Target, a DUF3826 domain-containing protein from Bacteroides acidifaciens: MKGLRRVLTEEQIEQILDKYTVGKVAFTLKGYQAIVPNMTEEETAFVLEQLKLAREQAIDYKNMKQISAVFEIYKTKCEQYFNEHGRNWRQMFKDYVNKRNAEKKAQGKKK

Starting binder, an antibody Fv: VH: EVQLVESGGGLVQPGGSLRLSCAASGFTFNNQQMHWVRQAPGKGLEWVAYISTNNGKIYYADSVKGRFTISADTSKNTAYLQMNSLRAEDTAVYYCARKGRKSYYSGKYDDYWGQGTLVTVSS VL: DIQMTQSPSSLSASVGDRVTITCRASQSIISFLAWYQQKPGKAPKLLIYSASRLESGVPSRFSGSRSGTDFTLTISSLQPEDFATYYCQQYLSPPFTFGQGTKVEIK

Predicted complex (target, then binder):
């Protein structure tokens, strides 16, 4: 990122970071929607707010390792939120993994 | 029909103890967020405590930390507030409220309140 | 901790008036804001949740809105049964604090 600042305008750098971090927000939200059964609009709003804050904080960092580390912090906050608001994150994740494993078994019979 | 009924209020001296009960009917406690909210005479609402019977999370208002203990007995469908080292400023009507989901899979969220029980802390 | 600053503390209005009550959060609570109505001697009753969503059985004259950390409860045409005290509560994170309340008196 430091080298990019020397050859690009601030607007161009912002556009590159924006595209990368927006894609990570969209991908991560799909993960939560798959894990959380009957995910509500209120729950979606919380997760999106955390991902937006992660994106904003990640813009202050200039490499992909630091950007990923920021998103992991907000992942922990989302899990705590679900547990505080009537979900059971550990059980939902376990159920999701079991569902994925059953799907892979059904698809991969002929491996 | 969902109902919450508080009991155990009364007159107690400063430094004393009292246990409030919140008996639930029309639902089971095995995935609930139960709250205690109090209201001093002529004053506003003050959130006091929270328990999740789903994952065991417990929180308290700073004004009651170390003196009050929230708990739940799912076999009796009852939440409790054990109040120790009571002070005059703890005088209030105490409400229990259920604000939660029927299960961790449910998207539906409910809000129910009991009628309240009066606690008076006076010499 | 998140403070909820509610205003006004009281108001008087006539039947048919438009009434507006505001709450301000000391930090972002997203839309995790509830409005309660409480009549003397009764438990609070939920009117609005998620800042703007009407609870089942609540008259459509009640509405809620959000602008950033500023939240508004509106009664479009005040009725005699709307005499009560109104509270906002944030329910994003503990402690789940209430506003100070607004007493609405009918002239």
């Amino acid at each position: 990122m430091k080298g990019l600042r020397r050859v690009l305008t601030e607007e161009q750098i912002e556009q590159i970071l924006d595209k990368y971090t927006v894609g990570k927000v969209a991908f991560t939200l799909k993960g939560y929607q798959a894990i959380v059964p009957n995910m509500t609009e209120e729950e979606t709003a919380f997760v999106l707010e955390q991902l937006k804050l992660a994106r904003e904080q990640a813009i202050d960092y200039k490499n992909m390792k630091q950007i990923s580390a920021v998103f992991e912090i907000y992942k922990t906050k989302c899990e705590q939120y679900f547990n505080e608001h009537g979900r059971n994150w550990r059980q939902m994740f376990k159920d999701y993994v079991n569902k994925r494993n059953a799907e892979k078994k059904a698809q991969g019979k002929k491996k | 029909e969902v109902q919450l009924v508080e009991s155990g209020g009364g007159l107690v001296q400063p430094g004393g103890s009292l246990r409030l009960s919140c008996a639930a009917s029309g639902f089971t406690f095995n995935n609930q967020q139960m709250h205690w909210v109090r209201q001093a005479p002529g004053k506003g609402l003050e959130w006091v405590a929270y328990i999740s019977t789903n994952n065991g999370k417990i929180y308290y208002a700073d004004s009651v930390k170390g003196r009050f203990t929230i708990s739940a007995d799912t076999s009796k469908n009852t939440a409790y507030l054990q109040m120790n080292s009571l002070r005059a400023e703890d005088t209030a009507v105490y409400y229990c409220a259920r604000k939660g989901r029927k299960s961790y899979y449910s998207g539906k969220y409910d809000d129910y309140w009991g009628q309240g029980t009066l606690v008076t802390v006076s010499s | 901790d998140i403070q909820m600053t509610q205003s006004p503390s009281s108001l008087s209005a006539s039947v048919g008036d438009r009434v507006t009550i505001t709450c301000r959060a000391s930090q972002s609570i997203i839309s995790f804001l509830a409005w309660y109505q409480q009549k003397p001697g009764k438990a609070p009753k939920l009117l609005i949740y998620s800042a703007s969503r009407l609870e089942s059985g609540v008259p459509s004259r009640f509405s809620g809105s959000r602008s950033g950390t500023d939240f508004t409860l509106t009664i479009s045409s005040l009725q005699p049964e709307d005499f009560a005290t109104y509270y906002c509560q944030q329910y994003l994170s503990p402690p789940f604090t209430f506003g100070q309340g607004t007493k609405v008196e009918i002239k």

The site spans target helix residues, including E41, E42, F46, Y81, N83 and E84, and loops around N38 and H85 to N88. The light chain covers the E42 and F46 patch, while the heavy chain meets N83, E84 and the loops. Numbering is sequential along each chain. All structures and outcomes here are computed, and none has been tested experimentally.

## Design 1

Problem: Does heavy-chain G107Q + light-chain F32K enhance predicted binding?

Solution: No, it sharply reduces it. Light-chain F32 originally rests against target E42, F46 and Y81, while heavy-chain G107 only grazes the target. The variant cannot be placed reliably, so blaming the lost aromatic packing is an inference.

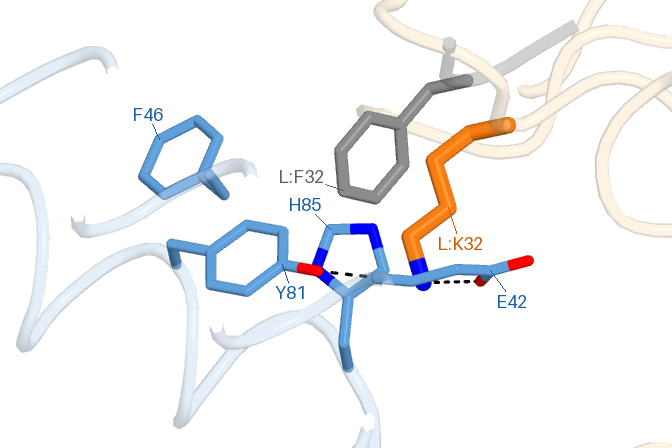
Light-chain F32K beside target E42, F46, Y81 and H85, with the old side chain gray, the new orange and the target blue. Here and below, any dashes link polar atoms that lie close in one sampled model; the text follows the consensus of the predictions, so the two can differ.

## Design 2

Problem: Is the heavy-chain N30S variant a stronger or weaker binder than the running best?

Solution: Neither; it is predicted to be on par. Neither side chain at this CDR-H1 position steadily touches the target.

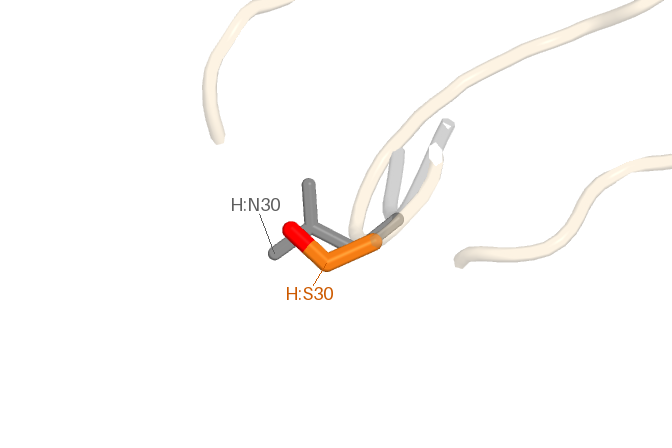
Heavy-chain N30S, with no target residue close enough to draw.

## Design 3

Problem: Could heavy-chain G107I + light-chain L92N weaken the interaction?

Solution: Yes, it is expected to weaken it greatly. Light-chain L92 lies against target F46, and its backbone hydrogen-bonds to target H85. Polar asparagine may suit that ring poorly, but no dependable structure emerges, and the isoleucine could share the blame.

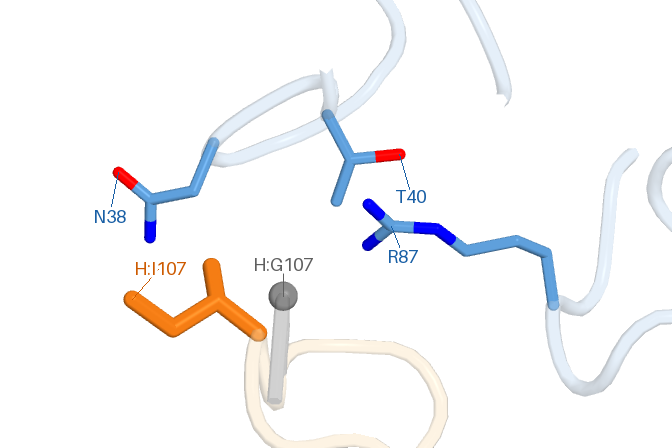
Heavy-chain G107I near target N38, T40 and R87.

## Design 4

Problem: How does predicted affinity respond to heavy-chain Y59H + G107Y?

Solution: It holds steady. Histidine keeps the hydrogen bond to target E84 but loses the packing there, while the new CDR-H3 tyrosine leans on target N38. The effects may cancel, or both may be small.

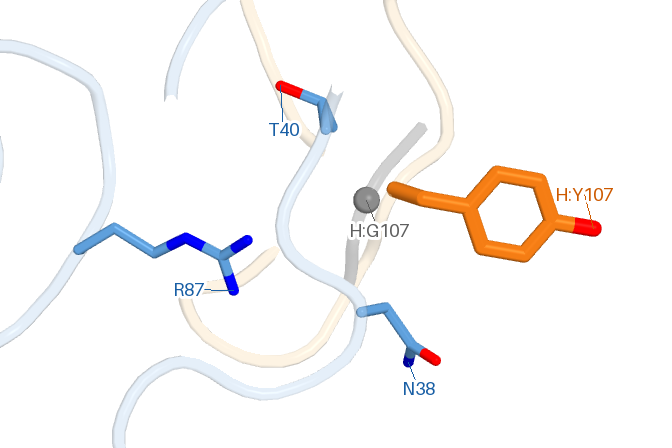
Heavy-chain G107Y near target N38, T40 and R87.

## Design 5

Problem: Does heavy-chain Q33Y + light-chain R53K tend to improve or spoil binding?

Solution: Neither, in the prediction. Where glutamine touches target G86, tyrosine covers E84 to G86 and hydrogen-bonds to the N83 and E84 backbone. Heavy-chain N55 loses its packing against target N83, perhaps offsetting this. Lysine preserves the salt bridge to target E41.

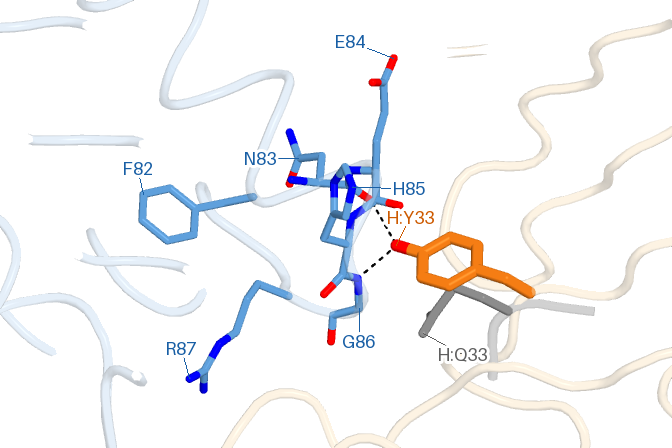
Heavy-chain Q33Y along target F82 to R87.

## Design 6

Problem: True or false: with heavy-chain S52N, the binder falls behind the running best.

Solution: False; it is predicted to bind better, and the change is carried forward. In CDR-H2, serine only brushes target N83, whereas the longer asparagine hydrogen-bonds to its backbone. That apparently outweighs losses elsewhere, including the bonds from heavy-chain N54 to target R87 and heavy-chain Y104 to target D95.

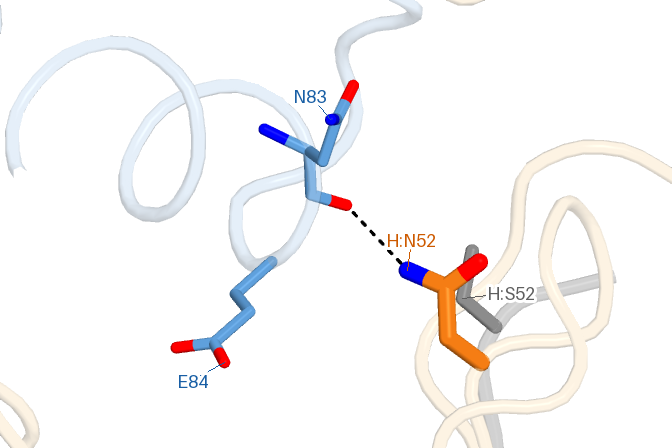
Heavy-chain S52N beside target N83 and E84.

## Design 7

Problem: Does heavy-chain Q33H + light-chain F32H enhance binding?

Solution: No, predicted binding is essentially unaltered. The heavy-chain histidine keeps a hydrogen bond to the target E84 backbone, adds one to G86 and packs along that stretch. The light-chain histidine loses target F46 but hydrogen-bonds to Y81, so gains and losses may balance.

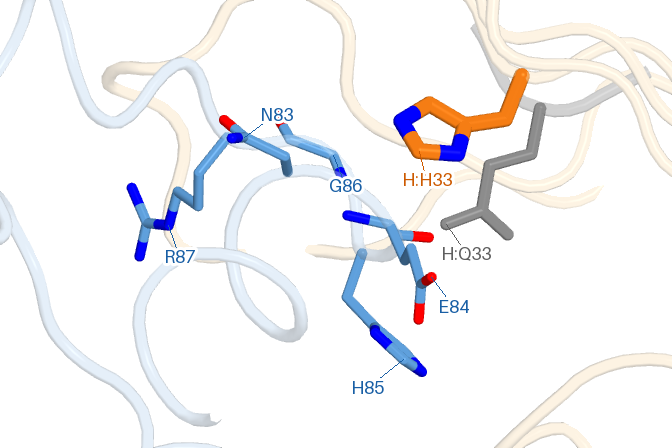
Heavy-chain Q33H along target N83 to R87.

## Design 8

Problem: Is the light-chain I30T + S50G variant stronger or weaker than the running best?

Solution: Much weaker, by prediction. The changes remove an isoleucine lying against target F46 and E49 and a hydroxyl bonded to target E42. Either loss could matter, and there is no trustworthy model of the new contacts.

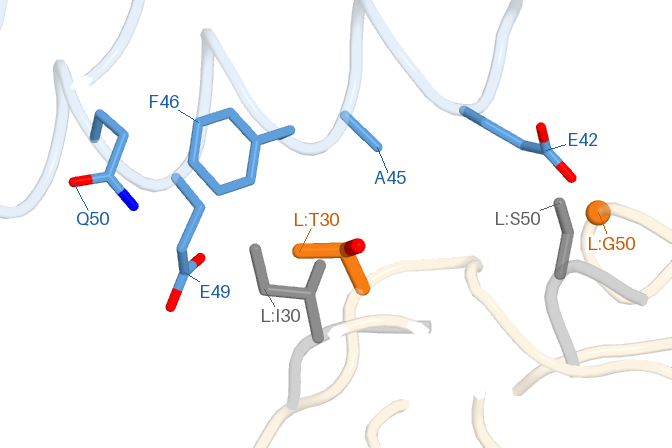
Light-chain I30T + S50G near target E42, F46 and E49.

## Design 9

Problem: Could heavy-chain S103T + light-chain F32N weaken the interaction?

Solution: Yes, it is predicted to. Heavy-chain position 103 only skims target G86 either way. The likelier cause is the light-chain asparagine, which keeps target E42 but loses phenylalanine's contact with the F46 and Y81 rings.

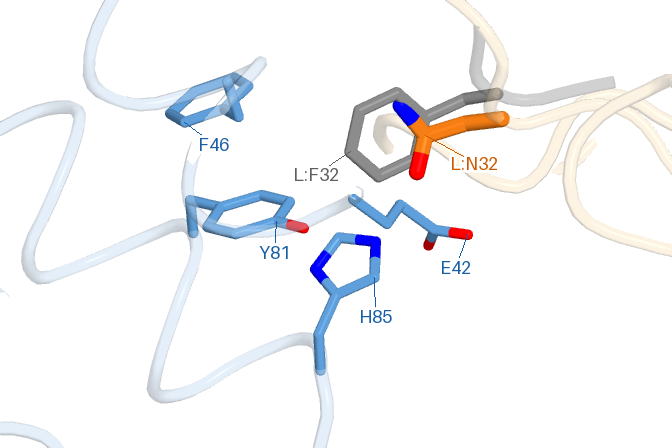
Light-chain F32N beside target E42, F46 and Y81.

## Design 10

Problem: What happens to predicted affinity with heavy-chain Y105G + G107Q?

Solution: It rises, and both changes join the running best. Removing the tyrosine gives up packing against target P37 and a backbone hydrogen bond to N38. Glutamine, however, reaches where glycine cannot, resting on target T40 and bonding to the M39 and E41 backbone. This plausibly helps, though neither change is tested alone.

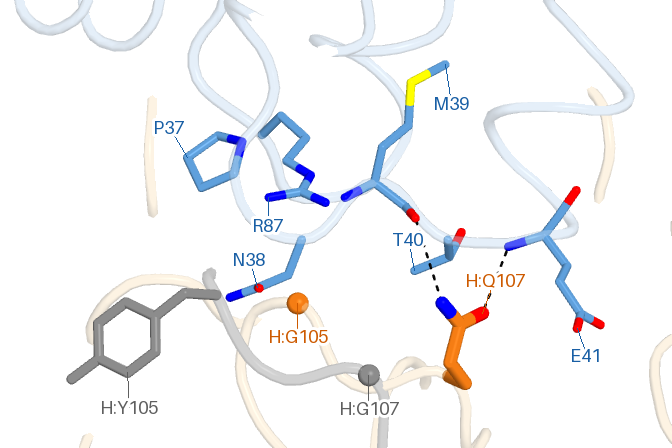
Heavy-chain Y105G + G107Q near target P37 to E41, with the old binder laid onto the new pose.

## Design 11

Problem: Would you expect light-chain E55Q to improve or spoil binding?

Solution: It is modelled to do neither. This CDR-L2 position makes no lasting target contact, with or without its charge.

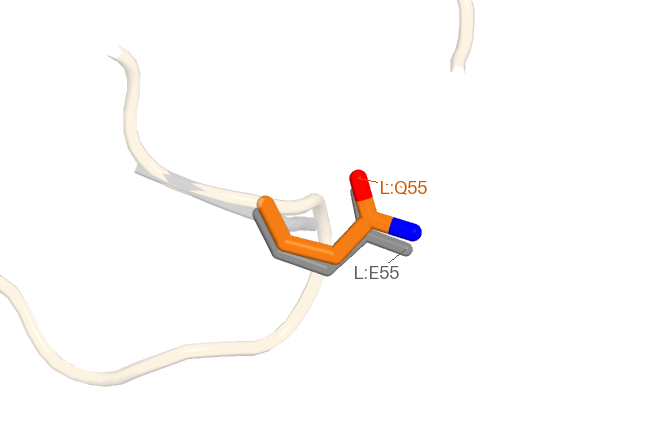
Light-chain E55Q, with no target residue near enough to show.

## Design 12

Problem: True or false: with heavy-chain R101S + G105W, the binder no longer matches the running best.

Solution: False; it is predicted to bind about as well. Serine loses arginine's contact with target T40, and tryptophan, like glycine, merely grazes target N38. Neither side chain appears central to the current interface.

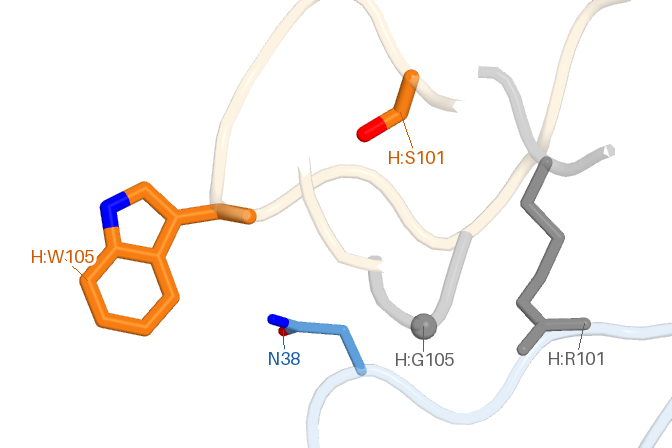
Heavy-chain R101S + G105W near target N38, with the old binder laid onto the new pose.

## Design 13

Problem: Does light-chain F32Y enhance binding?

Solution: No, predicted binding drops steeply. Tyrosine retains the packing against target E42, F46 and Y81 and adds hydrogen bonds to Y81 and the E42 backbone. Heavy-chain Y104 loses its bond to target R87, but that happens harmlessly in design 11. The contacts do not explain the drop; burying a hydroxyl here may be costly.

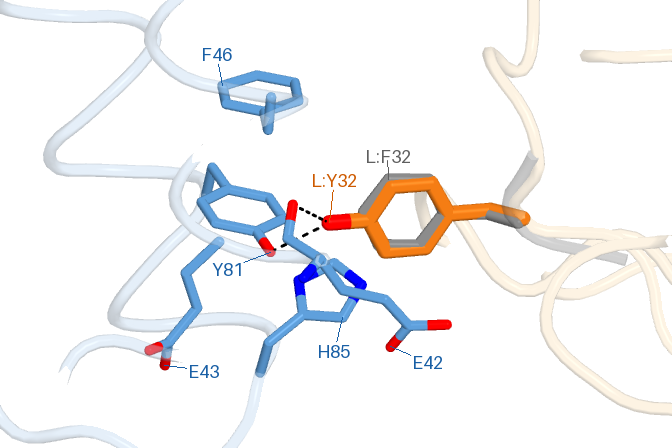
Light-chain F32Y beside target E42, F46 and Y81.

## Design 14

Problem: Is the heavy-chain K57L + Y59L variant stronger or weaker than the running best?

Solution: Stronger, by prediction, and both changes are kept. Heavy-chain L57 extends lysine's contact with target N83 to E84, while heavy-chain L59 largely withdraws from E84. Light-chain L92 also gains packing against target Y81. Leucine at heavy-chain 57 may fit the helix's nonpolar atoms better, but the credit belongs to the pair.

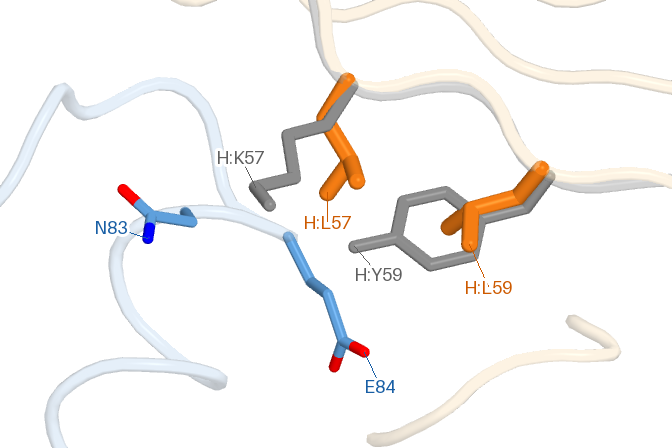
Heavy-chain K57L + Y59L beside target N83 and E84.

## Design 15

Problem: Could heavy-chain N52Q + light-chain S50Y weaken the interaction?

Solution: Yes, severely, the prediction says. The longer glutamine keeps the bond to the target N83 backbone but trades R87 for G86, and neighbouring CDR-H2 contacts disappear. Tyrosine still touches target E42 but lacks serine's hydrogen bond. Both positions may be sensitive to extra bulk.

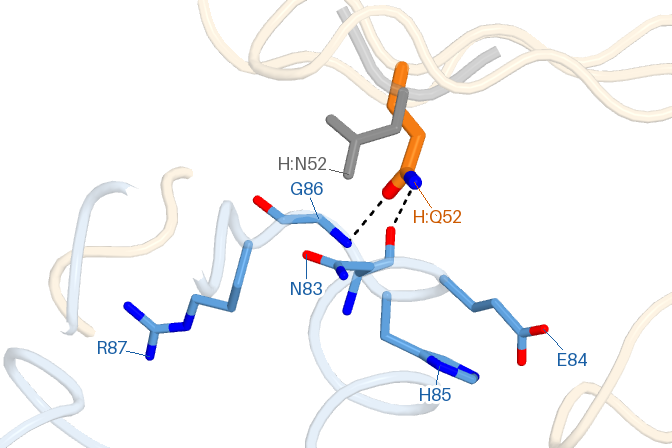
Heavy-chain N52Q along target N83 to R87.

## Design 16

Problem: How does heavy-chain N52S + light-chain Y91R affect predicted affinity?

Solution: It falls. Serine forfeits the bonds to the target N83 and R87 backbone, undoing design 6. Arginine loses tyrosine's hold on target E42 and the backbone bond to H85, and forms no salt bridge despite its charge. Both changes probably contribute.

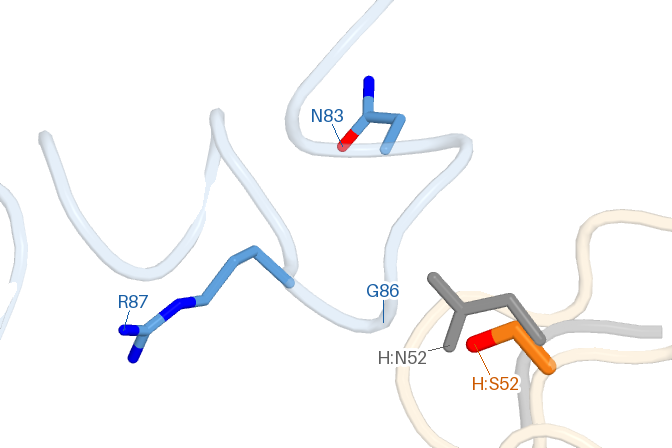
Heavy-chain N52S near target N83, G86 and R87.

## Design 17

Problem: Does heavy-chain L57N + G105E tend to improve or spoil binding?

Solution: It tends to spoil predicted binding. Asparagine exchanges leucine's packing against target N83 and E84 for a bond to the N83 backbone, which heavy-chain N55 then loses. Glutamate hardly reaches target N38, so the lost packing is a plausible cause, though added negative charge near an acidic site could also hurt.

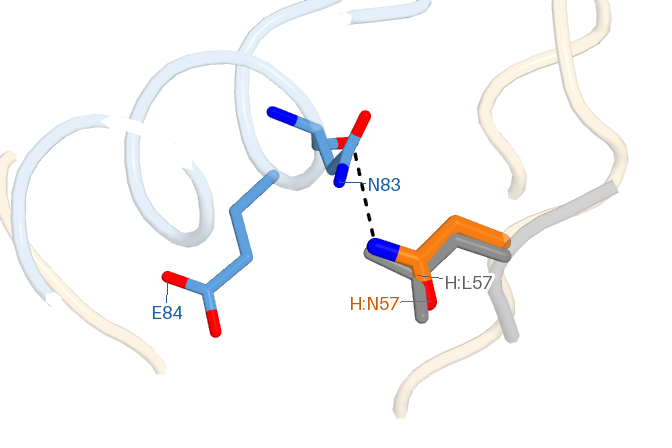
Heavy-chain L57N beside target N83 and E84.

## What the target wants

The overall best is design 14, which carries heavy-chain S52N + K57L + Y59L + Y105G + G107Q and is predicted to bind far better than the start.

Its sequence: VH: EVQLVESGGGLVQPGGSLRLSCAASGFTFNNQQMHWVRQAPGKGLEWVAYINTNNGLILYADSVKGRFTISADTSKNTAYLQMNSLRAEDTAVYYCARKGRKSYGSQKYDDYWGQGTLVTVSS VL: DIQMTQSPSSLSASVGDRVTITCRASQSIISFLAWYQQKPGKAPKLLIYSASRLESGVPSRFSGSRSGTDFTLTISSLQPEDFATYYCQQYLSPPFTFGQGTKVEIK

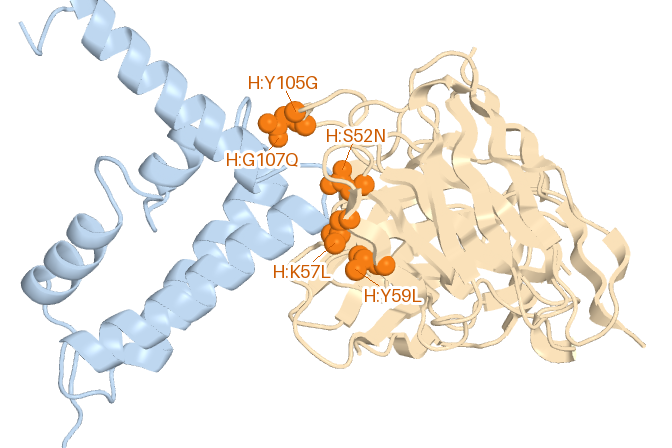
The final complex, with the target pale blue, the binder pale orange and side chains that differ from the start as orange spheres.

The predictions favor keeping the light-chain contacts. Hydrophobic light-chain I30, F32 and L92 cover the patch around target F46 and Y81, hydroxyl-bearing light-chain S50 and Y91 bond to target E42, and a positive charge at light-chain 53 pairs with target E41.

On the heavy chain, they favor amides that reach exposed target backbone: heavy-chain Q33, N52, N54 and N55 along target N83 to R87, and heavy-chain Q107 at target E41. Heavy-chain L57 supplies nonpolar packing against target N83 and E84. Of the retained changes, only S52N shows its benefit alone.

They disfavor tyrosine or asparagine at light-chain 32, although histidine is tolerated in one pairing. They also disfavor combinations that strip packing from target F46 or hydrogen bonds from target E42. An added hydrogen bond does not by itself promise better predicted binding.